Researcher: The target is a STAS domain-containing protein: MTHPHDGTTVIRTRGHLDSASGGRLLRLLDAEIEMARTGHRRLDIVVIDVSASDTISRGGPEALGHALHACSRRRIGFAVAGTFDLRFLSPAAQRRLAALTWYPTVEVAITSVTGRR

The starting nanobody, numbered sequentially along its chain, is: EVQLLESGGGEVQPGGSLRLSCAASGFTFSNYAFSWYRQAPGKQREWVSTITPGGSTFYAESVKGRFTISRDNAKNTLYLQMSSLRAEDTAVYYCAKHPSASVDGIEVFSLDAYWGQGTLVTVKP

Folding the sequences together gives this model.
């Protein structure tokens, strides 16, 4: 039995978000997209929960941008839940992160994307 | 075969407490995220709470501060401790298993779910 909102996948990060953890995030995202492509799972929206990741550095913003791009190519919605202190990032990285859809918490994101009824 | 068996439902007075249990079998319990959902008469099923394999917890705003989700991986059991119960909490409560994966510091779960049969909670007027 499935729920009408079952097309949501949450990816939760812990610790520091950088090129290494970003690569792991992208690998798991690619696996979820492949599951959807082959019909094993419905995937309408991905929410990246960064609330357990206190810091972000070089490589992290790029990984989130690549995740958005991968989802956009397949018409999958993309949002981020949580916050980072952006003051130490380059202006380009700050602009990249500002272009994403943000929710203050994963609970708000889940409710917003599943509650669209 | 995957099985989820909810229990612990019953009648309770407003302001009362109940603990729901969900006994799981047929898979490696510790690898998966789980949720509680509920469905009141005439309403759509709504999300209540989620717990990840790593133990992170999330709650719908309507239950935050009153309900606590937990898991005992040694007993393959999911729990929902409900407190300060209200009439609007009356519903059939469902345990749900989510497709899940993880790698060093990253957890993934899909809200696609395998459902239990449900347990009825009635909060008396």
């Amino acid at each position: 039995m499935t729920h009408p909102h079952d097309g949501t996948t949450v990816i939760r990060t812990r610790g520091h978000l950088d090129s290494a953890s970003g690569g792991r995030l992208l690998r798991l995202l690619d696996a979820e997209i492949e599951m959807a492509r082959t019909g094993h799972r419905r995937l309408d929206i991905v929410v990246i929960d960064v609330s357990a990741s206190d810091t972000i550095s070089r490589g992290g913003p790029e990984a989130l941008g690549h995740a958005l791009h991968a989802c956009s190519r397949r018409r999958i919605g993309f949002a981020v839940a949580g916050t980072f202190d952006l003051r130490f990032l380059s202006p380009a990285a700050q602009r990249r992160l500002a272009a994403l859809t943000w929710y203050p918490t994963v609970e708000v994101a889940i409710t917003s994307v599943t509650g669209r009824r | 075969e995957v099985q989820l068996l909810e229990s612990g439902g019953g009648e309770v007075q407003p302001g009362g407490s109940l603990r729901l249990s969900c006994a799981a079998s047929g898979f490696t319990f510790s690898n998966y995220a789980f949720s509680w959902y509920r469905q009141a008469p005439g309403k759509q099923r709504e999300w209540v709470s989620t717990i990840t394999p790593g133990g992170s917890t999330f709650y719908a705003e309507s239950v935050k501060g009153r309900f606590t989700i937990s898991r005992d991986n040694a007993k393959n059991t999911l729990y929902l401790q409900m407190s300060s119960l209200r009439a609007e909490d009356t519903a059939v409560y469902y345990c749900a298993k989510h497709p899940s994966a993880s790698v060093d510091g990253i957890e993934v779960f899909s809200l696609d779910a395998y459902w239990g049969q449900g347990t009825l909670v009635t909060v008396k007027p």

Modeller: All structures here, and all verdicts on whether a mutation strengthens, weakens or preserves binding, are computed rather than measured.

Researcher: In what direction, if any, does Asp112Arg in the binder's CDR3 move binding?

Modeller: Sharply downward, by prediction. Asp112 forms a backbone-to-backbone hydrogen bond with target Asp6, whereas the mutant cannot be placed reliably on the target. Arginine could make the same backbone bond, so its size or charge is the likelier problem. The starting design remains the incumbent.

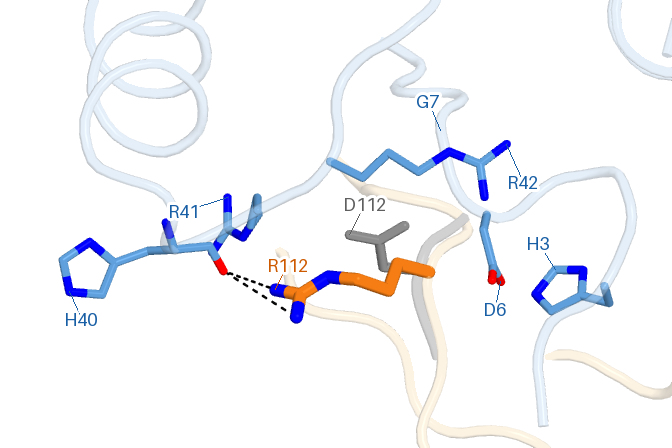
Asp112Arg is shown with target Asp6, Arg41 and Arg42, the old side chain in gray, the new in orange and target residues in blue. Each close-up shows one of several predicted models, with close polar atoms joined by dashes; only those that persist from model to model count as bonds in the text.

Researcher: Suppose CDR2 carries Phe58Tyr. Does the nanobody become a poorer binder?

Modeller: No, it is predicted to be a better one. Phe58 rests against target Arg12, Val106 and Glu107. Tyrosine keeps the Val106 and Glu107 packing and hydrogen-bonds to Arg12 and Asp49, while binder Ser110 gains contact with target Arg41. The added hydroxyl seems to suit this patch's polar rim. This mutant becomes the incumbent.

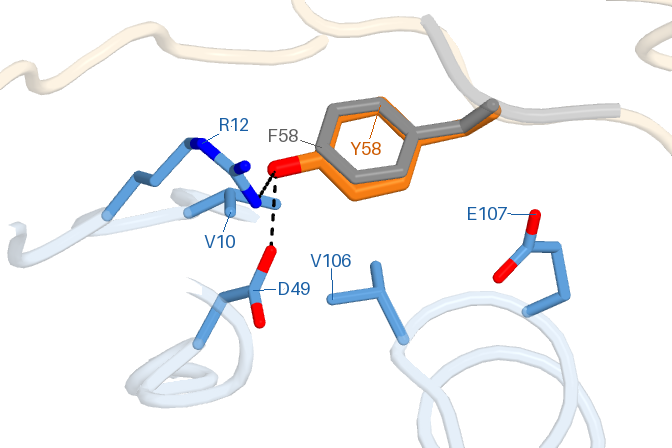
Phe58Tyr is shown with target Arg12, Asp49, Val106 and Glu107.

Researcher: Is Glu107Asp in the binder's CDR3 a gain or a loss?

Modeller: A predicted loss. Aspartate keeps the backbone bond with target Arg12 and adds a salt bridge to Arg14, but packing shifts elsewhere: binder Tyr58 trades target Glu107 for Arg12, and binder Arg45 and Ser110 leave target Met1 and Arg41, respectively. The salt bridge apparently does not compensate, and glutamate stays.

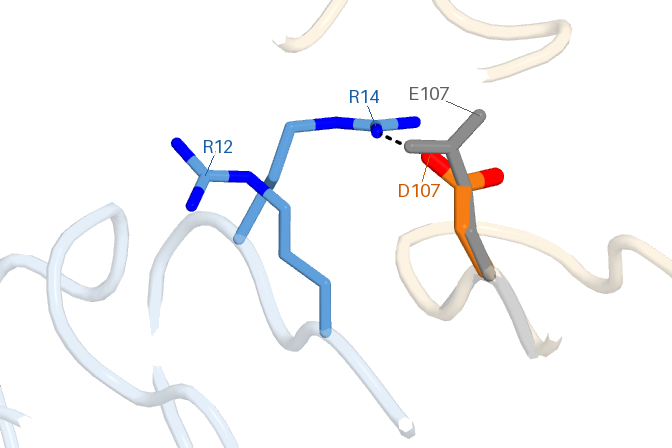
Binder Glu107Asp is shown with target Arg12 and Arg14.

Researcher: Which way does Asp112Arg move binding now that Tyr58 is present?

Modeller: Steeply downward in the predictions. Here Asp112 sits near the like charge of target Asp6 and hydrogen-bonds to the backbone of target Arg42. Reversing the charge might look attractive, but the mutant has no dependable bound arrangement, so the incumbent stands.

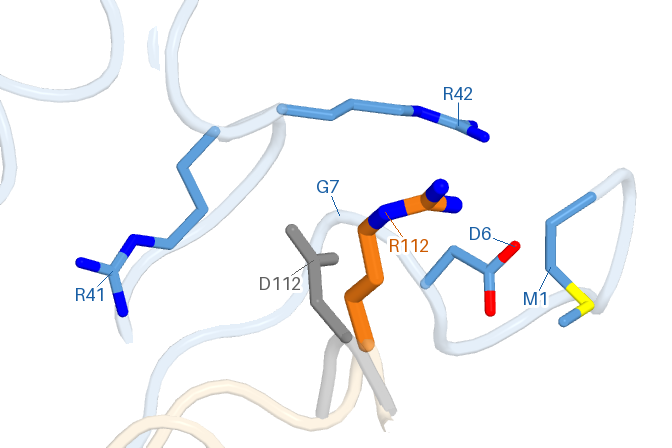
Asp112Arg is shown with target Asp6, Gly7, Arg41 and Arg42.

Researcher: With Leu111Phe in CDR3, is the binder poorer?

Modeller: No, it is computed to be far better. Leu111 pairs its backbone with target Thr8 and packs against that residue. Phenylalanine does both and also reaches target His5 and Ile110, although binder Arg45 loses target Met1. The larger ring probably fills space that leucine leaves open. Phe111 joins Tyr58 in the incumbent.

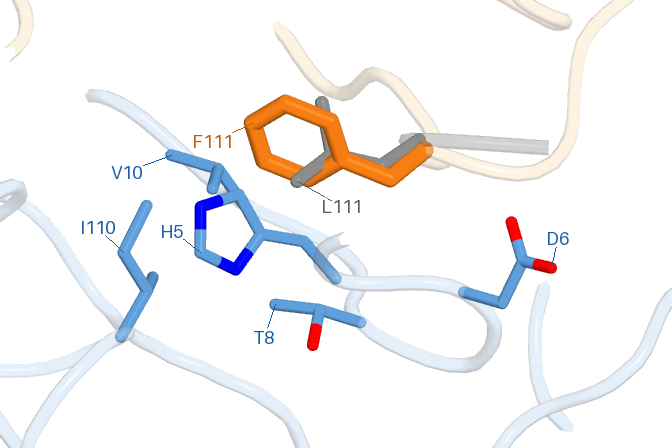
Leu111Phe is shown with target His5, Thr8 and Ile110.

Researcher: Do you read Phe109Pro, also in CDR3, as a gain or a loss?

Modeller: A large predicted loss. Phe109 lies against target Val10, and their backbones share a hydrogen bond. With proline, no trustworthy complex emerges. Proline lacks an amide hydrogen and constrains the chain, so it plausibly breaks the strand pairing as well as removing the aromatic ring. Phe109 is kept.

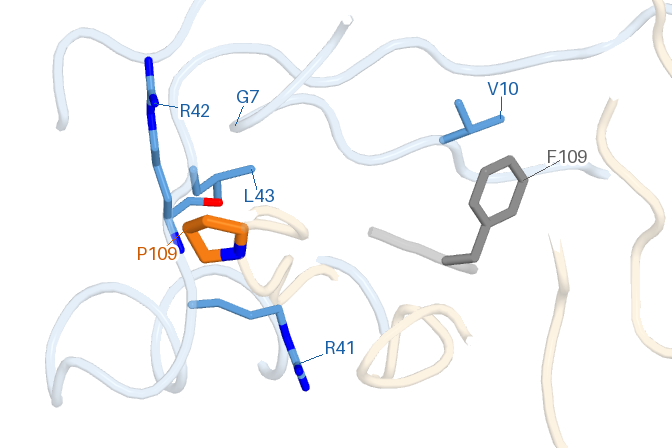
Phe109Pro is laid onto the earlier design's pose, with target Gly7, Val10 and Arg41.

Researcher: Where does Phe111Ser take binding?

Modeller: Far downward, as modelled. Phe111 touches target His5, Thr8 and Ile110, and the serine mutant has no convincing placement. Serine could still offer a backbone bond to Thr8, which suggests that hydrophobic bulk matters here and fits phenylalanine's advantage over leucine. The incumbent keeps Phe111.

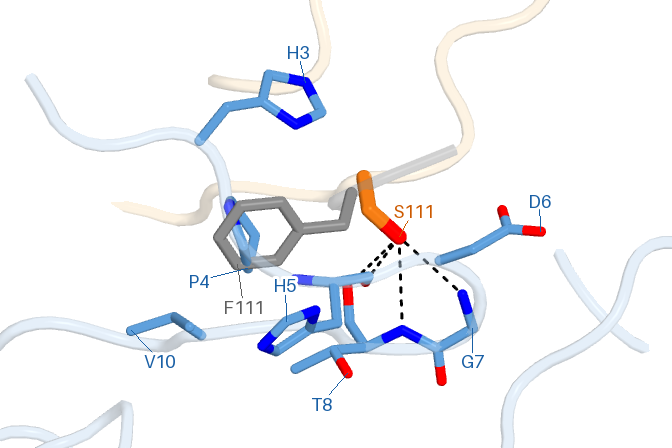
Phe111Ser is shown with target His5, Thr8 and Val10.

Researcher: Suppose Tyr58Arg is present. Is binding weaker?

Modeller: Yes, much weaker by prediction. Tyr58 hydrogen-bonds to target Asp49 and lies against Val106 and Glu107. Arginine instead forms a salt bridge with that glutamate but brings positive charge close to target Arg12. Binder Tyr59 also loses its backbone bond to target Glu107, and binder Phe111 parts from target Ile110. Repulsion and lost packing probably both contribute, and Tyr58 stays.

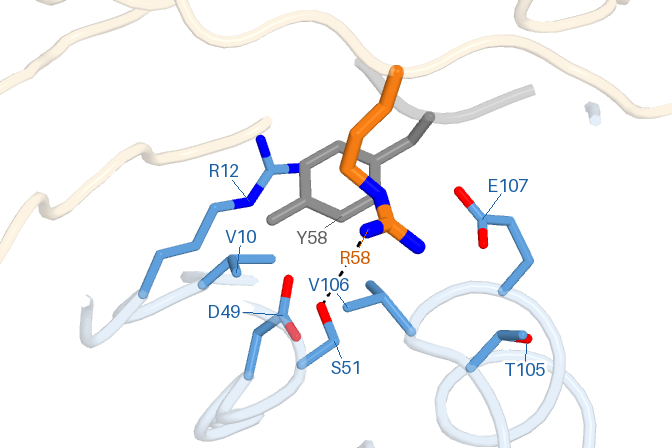
Tyr58Arg is shown with target Arg12, Asp49, Val106 and Glu107.

Researcher: Does Ser102Asp in CDR3 count as a gain or a loss?

Modeller: A loss, in the predictions. Ser102 only grazes target Leu28, aspartate finds no lasting partner, and binder Arg45 loses contact with target His3. These small changes do not really explain the result. The incumbent is unchanged.

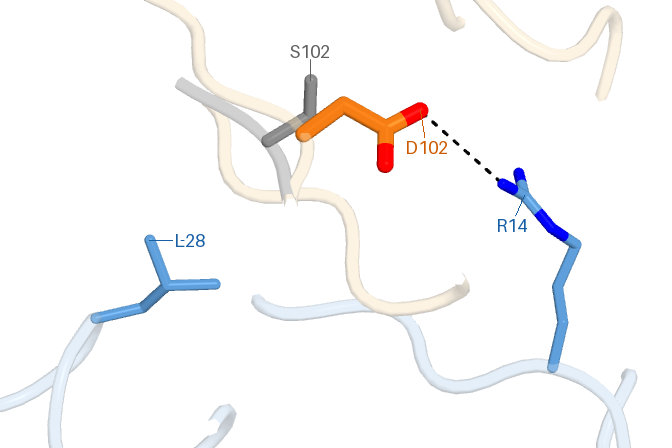
Ser102Asp is shown with target Arg14 and Leu28.

Researcher: In what direction, if any, does Ser56Asn in CDR2 shift binding?

Modeller: Upward, as computed. Ser56 hydrogen-bonds to target Arg12 and Arg14; asparagine keeps the bond and packing with Arg12 but gives up Arg14. Elsewhere, binder Tyr37 gains contact with target His3 as binder Arg45 loses it, and bonds to the backbone of target Pro4. Binder Ile106 also meets target Arg24. The benefit may lie in these wider adjustments. Asn56 enters the incumbent.

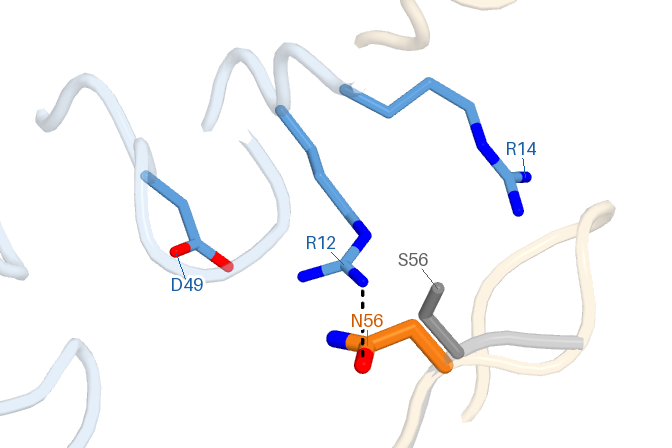
Ser56Asn is shown with target Arg12, Arg14 and Asp49.

Researcher: If Asn56Asp follows, does the binder get poorer?

Modeller: No, it is predicted to be about as good as before. Aspartate replaces the hydrogen bond to target Arg12 with salt bridges to Arg12 and Arg14, while binder Glu107 stops packing against Arg12. The cost of stripping water from charged groups may offset the attraction. Asn56 is retained.

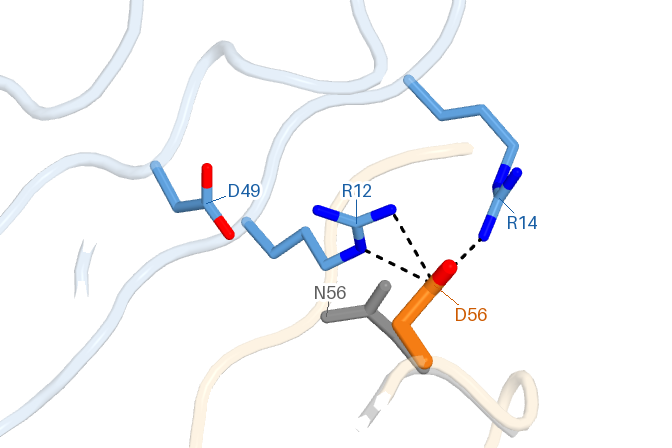
Asn56Asp is shown with target Arg12, Arg14 and Asp49.

Researcher: With Asn56, Tyr58 and Phe111 in place, is Asp112Arg a gain or a loss?

Modeller: A heavy predicted loss. Asp112 still lies near the like-charged target Asp6, yet arginine merely brushes Asp6, His40, Arg41 and Arg42. Binder Ser110 swaps packing on target Thr9 for hydrogen bonds to Thr9 and Glu32, and binder Phe111 loses a backbone bond to target His3. The target's nearby arginines may disfavor a long positive side chain in every background tried. Asp112 stays.

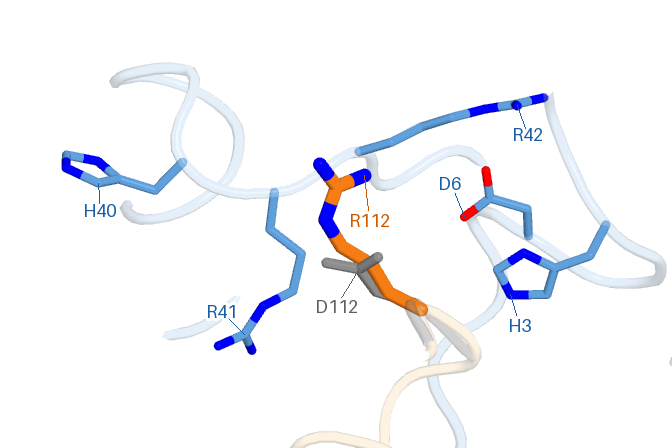
Asp112Arg is shown with target Asp6, His40, Arg41 and Arg42.

Researcher: Which way does Gly105Thr in CDR3 send binding?

Modeller: Downward, by prediction. Gly105 makes only glancing contact with target Arg12 and Arg14. Threonine packs against Arg14 and pairs with its backbone, while binder Ser110 loses target Thr9. The contacts do not account for the decline; perhaps the loop needs glycine's flexibility. The incumbent holds.

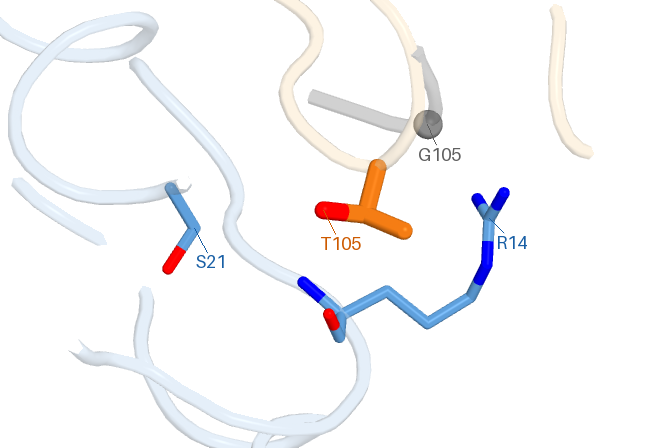
Gly105Thr is shown with target Arg14 and Ser21.

Researcher: Suppose this incumbent takes Glu107Asp. Is it a poorer binder?

Modeller: Yes, far poorer as modelled. The backbone bond with target Arg12 survives, but packing against it goes, and this time no salt bridge appears. Binder Tyr37 loses target His3 and Pro4, and binder Ser110 loses target Thr9, though binder Asp112 gains a bond to the backbone of target Arg42. Both Glu107Asp mutants suggest that glutamate's extra length matters, and it stays.

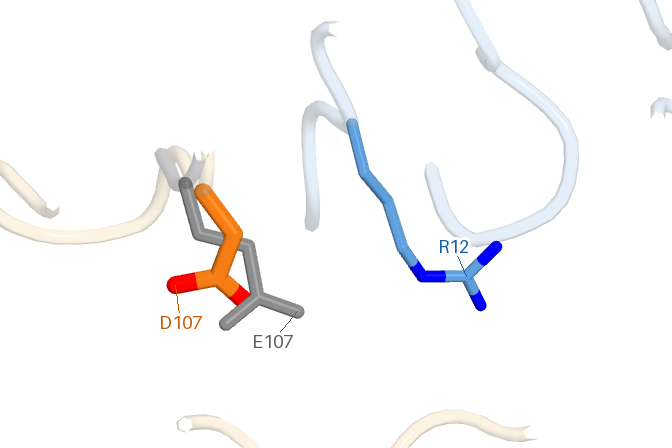
Binder Glu107Asp is shown with target Arg12.

Researcher: Is Pro99Phe in CDR3 a gain or a loss, in your view?

Modeller: A large computed loss. Either residue rests against target Arg41. With phenylalanine, binder Tyr37 loses target His3 and Pro4, and binder Ile106 loses target Thr13. In exchange, binder Arg45 meets His3 and binder Asp112 bonds to the target backbone at Gly7 and Arg42. Proline's compact, rigid ring may help set the loop's shape, and it is kept.

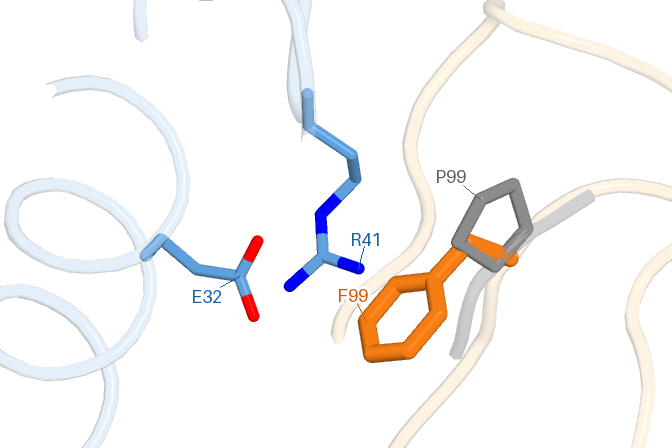
Pro99Phe is shown with target Glu32 and Arg41.

Researcher: Which design ranks highest overall?

Modeller: The one carrying Ser56Asn, Phe58Tyr and Leu111Phe. It is predicted to bind far better than the start, with a confidently modelled interface. Its sequence is: EVQLLESGGGEVQPGGSLRLSCAASGFTFSNYAFSWYRQAPGKQREWVSTITPGGNTYYAESVKGRFTISRDNAKNTLYLQMSSLRAEDTAVYYCAKHPSASVDGIEVFSFDAYWGQGTLVTVKP

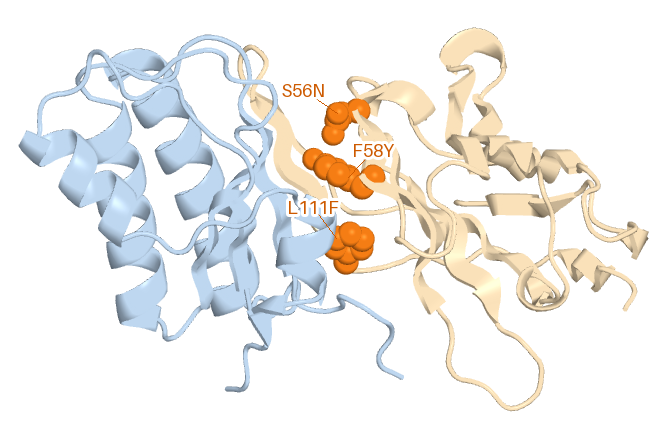
The whole final complex shows the target in pale blue and the binder in pale orange, with Asn56, Tyr58 and Phe111 as orange spheres.

Researcher: What does this target want from a binder?

Modeller: The predictions favor a CDR3 that runs alongside a target strand, with binder Glu107, Phe109 and Phe111 pairing backbones with target Arg12, Val10 and Thr8, respectively. Along that stretch, they prefer glutamate to aspartate at 107, phenylalanine to proline at 109, and an aromatic ring at 111. The binder's hydrophobic Val103, Ile106 and Val108 cover the target helix around Leu28, while framework Tyr37, Trp47 and Trp115 meet the target's N-terminal loop, though no mutant tests these positions.

In CDR2, the predictions favor tyrosine at 58, combining ring packing with a hydrogen bond to target Asp49, and asparagine or aspartate at 56, facing target Arg12. They disfavor arginine at binder positions 58 and 112, serine at 111, phenylalanine at 99, aspartate at 102 and threonine at 105. An added salt bridge is not enough to raise predicted binding here, so each is best weighed against the packing lost across the interface.